Biochemist: This site on the calponin-homology domain of human plectin mixes aromatic and aliphatic side chains with lysines. How does a binder cover greasy surface while accommodating charges that prefer water?

The target sequence is: RVQKKTFTKWVNKHLIKAQRHISDLYEDLRDGHNLISLLEVLSGDSLPREKGRMRFHKLQNVQIALDYLRHRQVKLVNIRNDDIADGNPKLTLGLIWTIILHFQ

The starting 68-residue minibinder is: MSEERRRRLRKRVLEEYPDFIEEMKEFLRELYRSASDGGLSSEEIEELVEEQAEALVDFFVEYLEEDE

Folding the sequences together gives this model.
Amino acid sequence: RVQKKTFTKWVNKHLIKAQRHISDLYEDLRDGHNLISLLEVLSGDSLPREKGRMRFHKLQNVQIALDYLRHRQVKLVNIRNDDIADGNPKLTLGLIWTIILHFQ
Amino acid sequence: MSEERRRRLRKRVLEEYPDFIEEMKEFLRELYRSASDGGLSSEEIEELVEEQAEALVDFFVEYLEEDE
């Protein structure tokens, strides 16, 4: 609960630079777009993304973000793209915490 | 934020939430247990928990106290 509020503030602190905002940490990262944008802001890199709205496209966008983190040698403890696309609270929090650890 | 201010704010948080450190450790245990899909031993999980608990506490103290 406290983790959700605090991580949401941290994510929005960075997403404002990409002119984005999240209202619900578990729902608003599910399609991968805000997650990709967060990583672009933090890294300064440009990442690809799929524009489709089907679940396949959401899974691909989340996977793009996860693969980028693995490329950056961030240790992901078996967090899968469907965990994020389904809005799993604990695994979503874990992903954001892992990003905080690496980029902070 | 100065180290002295951080130390004071950490003390205030722990006084108001006396089990805060254990609650943060339990959060990390649940996280790594769920995320590992059974691939991490209990000892590996405890090592990660101990390693990251202080960073997690410091992160929360910093962001919680900015509201004051």

Structural biologist: The structures here are modelled, so every effect on binding is a prediction rather than a measurement. Each mutant is compared with the baseline, the best design so far. Initially that is the starting binder, which cannot be placed reliably on plectin.

Biochemist: What is your verdict on A to E at position 35: a help, a hindrance, or neither?

Structural biologist: Probably a hindrance to predicted binding, so alanine stays. The mutation adds an acid to the binder's first helix, but neither version docks convincingly enough to show why it would hurt.

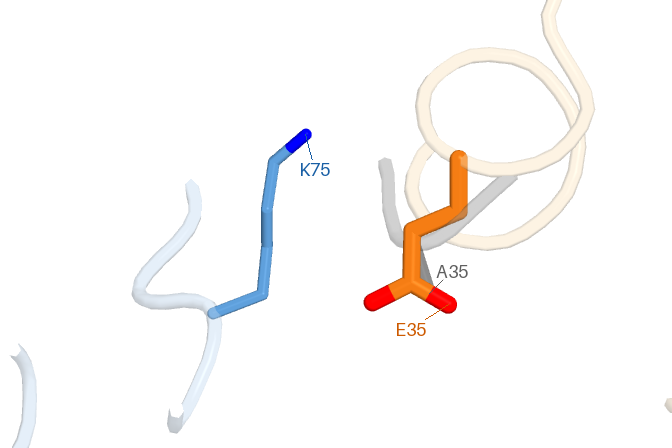
A to E at position 35 near target K75, with the old binder overlaid on the new pose, the old side chain gray, the new orange and the target residue blue. Throughout, dashed lines are the polar contacts of just the one model drawn; only those that persist from model to model count as bonds in the text.

Biochemist: Good or bad for binding: M to Y at position 24, F to H at 27 and L to W at 28?

Structural biologist: Bad, the prediction says. Two first-helix side chains grow and another becomes more polar. The pose remains uncertain, and I cannot single out a culprit.

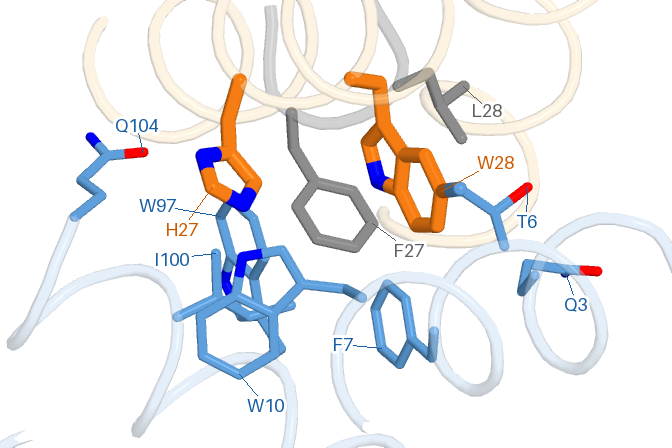
F to H at position 27 and L to W at 28, old binder overlaid on the new pose, with target F7, W10 and W97.

Biochemist: Which way does Y to E at position 63 shift affinity?

Structural biologist: Neither way; predicted affinity is about unchanged. E63, on the binder's second helix, does rest against target T6 and form salt bridges with K9 and K13. The cost of stripping water from those charges may cancel the gain. The baseline keeps tyrosine.

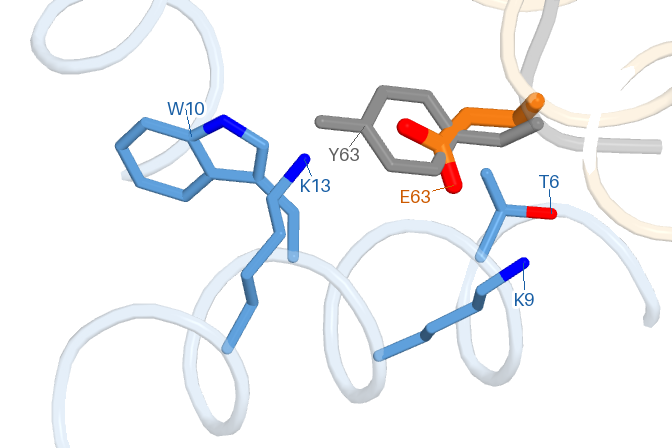
Y to E at position 63, with target T6, K9, W10 and K13.

Biochemist: Do A to K at position 35 and A to W at 55 push affinity up or down?

Structural biologist: Down, as modelled. One alanine gives way to a positive charge and the other to a bulky ring, but there are no dependable contacts to explain the loss.

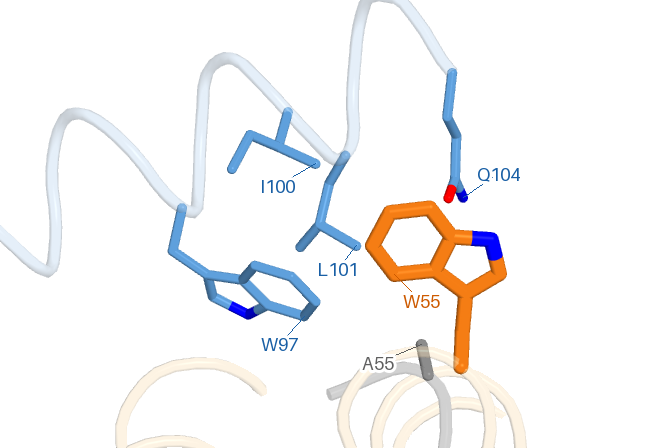
A to W at position 55, with target W97, I100, L101 and Q104.

Biochemist: Do A to L at position 55 and Y to W at 63 improve or spoil binding?

Structural biologist: They are expected to spoil it. Extra hydrophobic bulk on the second helix leaves the placement unresolved, and the starting design remains the baseline.

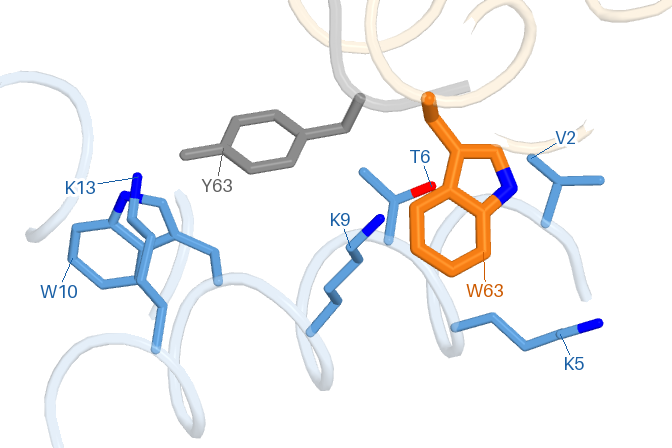
Y to W at position 63, with target T6, K9, W10 and K13.

Biochemist: Help or hindrance: F to I at position 27 with E to A at 65?

Structural biologist: A predicted hindrance. The first helix loses an aromatic ring and the second an acid. Without a settled pose, the cause is unclear.

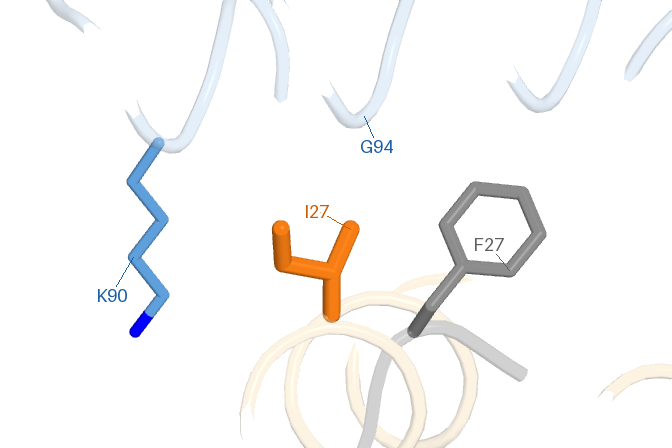
F to I at position 27, old binder overlaid on the new pose, with target K90 and G94.

Biochemist: Good or bad: F to I at position 27, now with S to A at 36?

Structural biologist: Probably bad for computed binding, again with no trustworthy docking. The shared isoleucine casts suspicion on losing the ring, though neither mutant isolates that change.

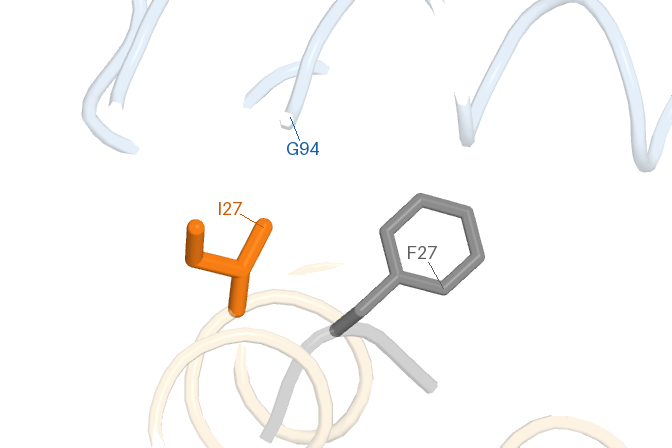
F to I at position 27, old binder overlaid on the new pose, with target G94.

Biochemist: Predict how affinity shifts with L to V at position 28 and Y to M at 63.

Structural biologist: Upward; modelled affinity rises, and this mutant becomes the baseline. The binder now has a defined pose. Its M63 lies against target T6, K9 and W10, with a backbone hydrogen bond to K9, while its V28 only grazes target W97. Flexible methionine plausibly fits both the tryptophan ring and the lysine's hydrocarbon stem, although shrinking position 28 may also matter.

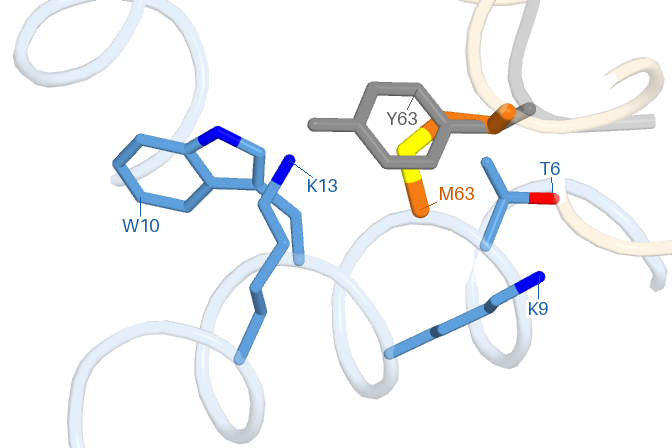
Y to M at position 63, with target T6, K9, W10 and K13.

Biochemist: Up or down with E to D at position 23, F to I at 27 and L to Q at 31?

Structural biologist: Neither, it seems from the prediction, so the baseline stands. Binder residue 27 trades target I79 and G94 for K90, which binder D23 also touches and E26 pairs with in a salt bridge. Binder residue 31 keeps target V77 but loses K75. Binder M24 moves from target W97 to L93 and G94, and binder Q52 leaves target L101. Gains and losses apparently balance.

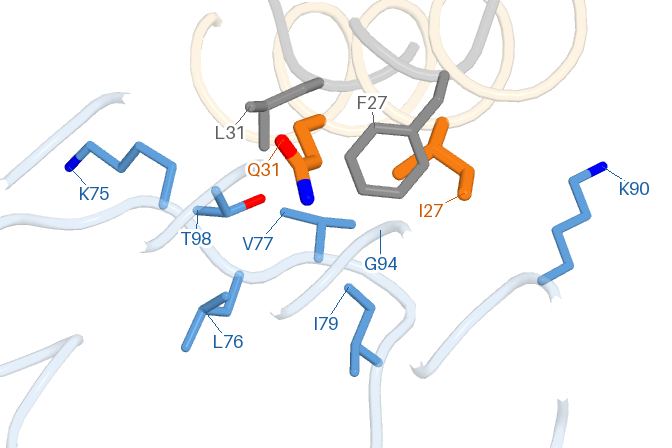
L to Q at position 31 and F to I at 27, with target K75, V77, I79, K90 and G94.

Biochemist: Does M to Q at position 63 improve or spoil binding?

Structural biologist: It spoils predicted binding. Methionine's fit against target T6, K9 and W10 gives way to an uncertain pose. Glutamine is similar in length but ends in a polar amide, so this lone mutation suggests that methionine's nonpolar tip matters.

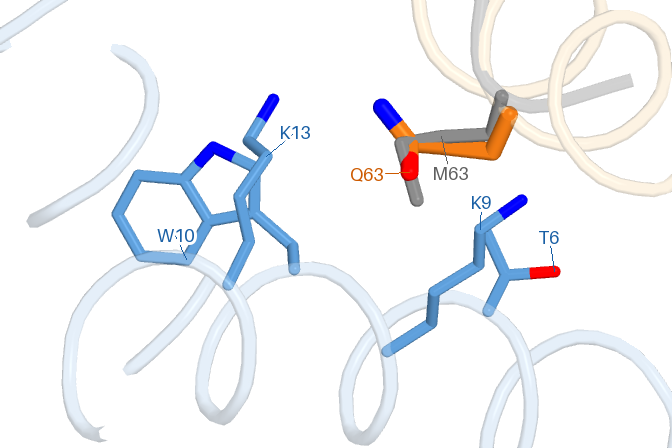
M to Q at position 63, with target T6, K9, W10 and K13.

Biochemist: Your verdict on Y to W at position 17 with L to E at 31?

Structural biologist: A hindrance, as computed. In the baseline, binder Y17 touches target V2, and binder L31 meets target K75 and V77; the mutant has no reliable placement. An acid may suit that partly greasy spot poorly despite the lysine, or the larger ring may be responsible.

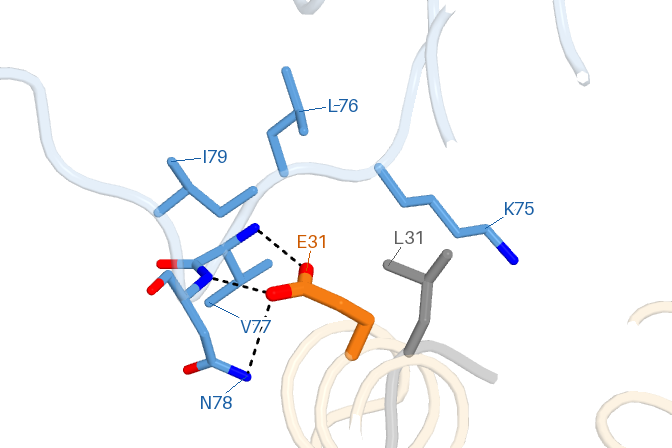
L to E at position 31, with target K75, V77 and I79.

Biochemist: Good or bad: Y to L at position 17, S to A at 34 and V to I at 57?

Structural biologist: Good, by a large predicted margin, and all three enter the baseline. Binder L17 keeps target V2 and adds Q3. Binder A34 touches target V77 as serine did, residue 57 still makes no lasting contact, and binder F59 loses target T6. Such modest changes hardly explain the gain. Leucine and alanine both favor helices, so a steadier first helix is one possibility.

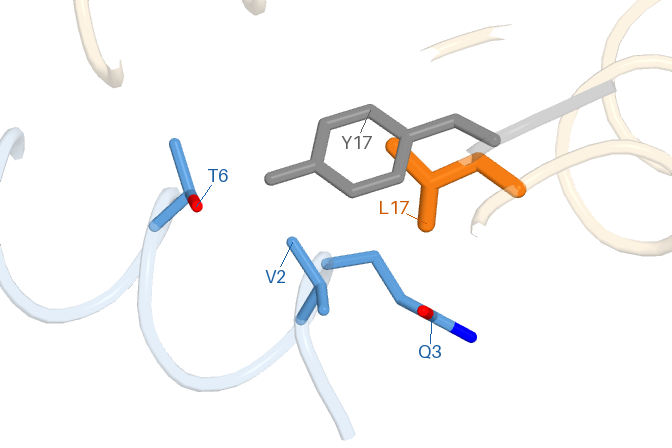
Y to L at position 17, with target V2, Q3 and T6.

Biochemist: Which way does affinity move with A to D at position 34 and M to W at 63?

Structural biologist: Steeply downward, in the prediction. Yet binder D34 still touches target V77, and binder W63 adds target K13 to T6, K9 and W10. Other contacts appear, including a hydrogen bond from binder E30 to target N78, while binder M24 loses target W97. More contacts need not mean a better fit: aspartate is a poor helix former and puts charge against valine, and tryptophan may be too bulky.

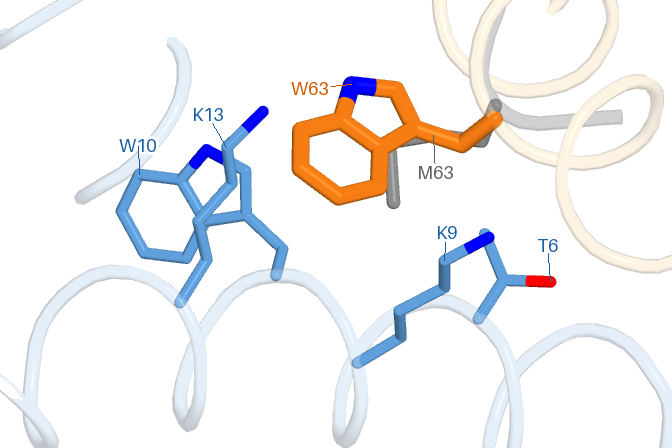
M to W at position 63, with target T6, K9, W10 and K13.

Biochemist: Up or down with A to V at position 55, F to G at 59 and F to Y at 60?

Structural biologist: Far down in expected affinity, and the pose becomes doubtful. In the baseline, binder A55 meets target W97, binder F59 nestles among target F7, W10, W97 and I100, and binder F60 covers target Q3, T6 and F7. Glycine removes a central ring and tends to loosen helices, making it my main suspect, though the added branch and hydroxyl could contribute.

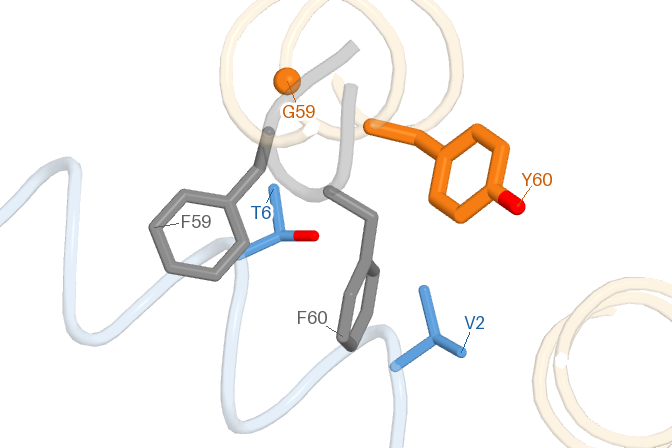
F to G at position 59 and F to Y at 60, old binder overlaid on the new pose, with target V2 and T6.

Biochemist: Does L to I at position 48 improve or spoil binding?

Structural biologist: It improves modelled binding and is kept. Neither side chain at this second-helix position touches plectin consistently. Elsewhere, binder F27 and L31 gain target N78 and binder Y32 gains target K75, while binder L31 and A34 release target V77. Moving the branch nearer the backbone may adjust how the helices sit together.

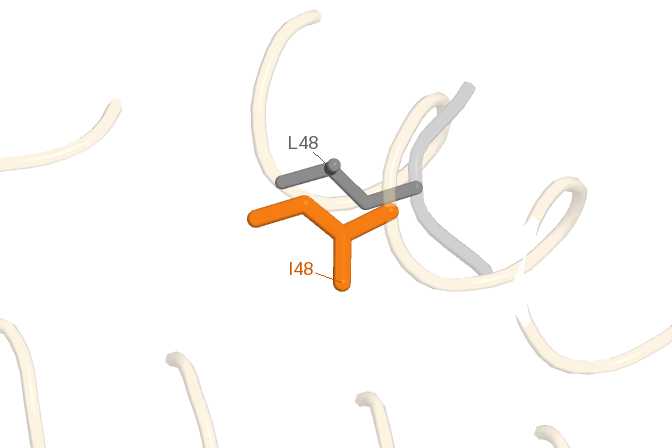
L to I at position 48, with no target residue close enough to be drawn.

Biochemist: Which design is best overall?

Structural biologist: That mutant, carrying L17, V28, A34, I48, I57 and M63. It is predicted to bind far better than the start, with a confidently modelled interface: MSEERRRRLRKRVLEELPDFIEEMKEFVRELYRAASDGGLSSEEIEEIVEEQAEALIDFFVEMLEEDE

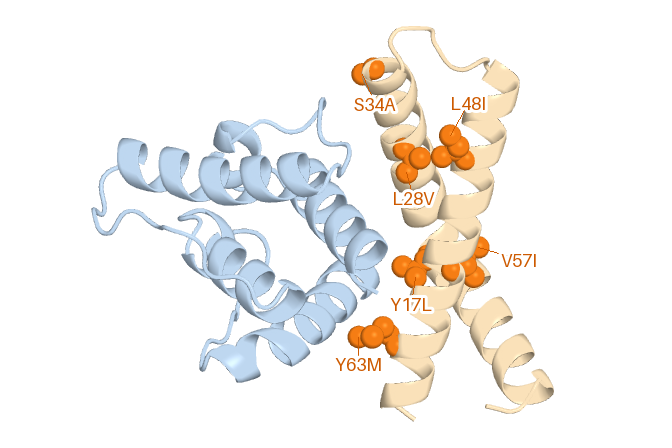
The final complex, with the target pale blue, the binder pale orange and side chains that differ from the start as orange spheres.

Biochemist: So what does this target want from a binder?

Structural biologist: The predictions favor a hydrophobic center. Binder phenylalanines 20, 59 and 60 gather around target F7, while binder M24, A55, L56 and F59 cover target W97. Flexible, nonpolar M63 on the binder suits target T6, K9 and W10. Binder L17 reaches target V2 and Q3, and binder F27 and L31 meet the target loop from K75 to I79. Acids serve at the rim, where binder E23 pairs with target K90, E66 with target K9 and K13, and D67 with target K9.

The predictions disfavor glutamine at binder position 63. With less certainty, because the mutations came in groups, they also discourage glycine at 59, acids at 31 or 34, larger residues at 55 and tryptophan at 63. They reward attention to positions away from the interface too, as isoleucine at 48 shows.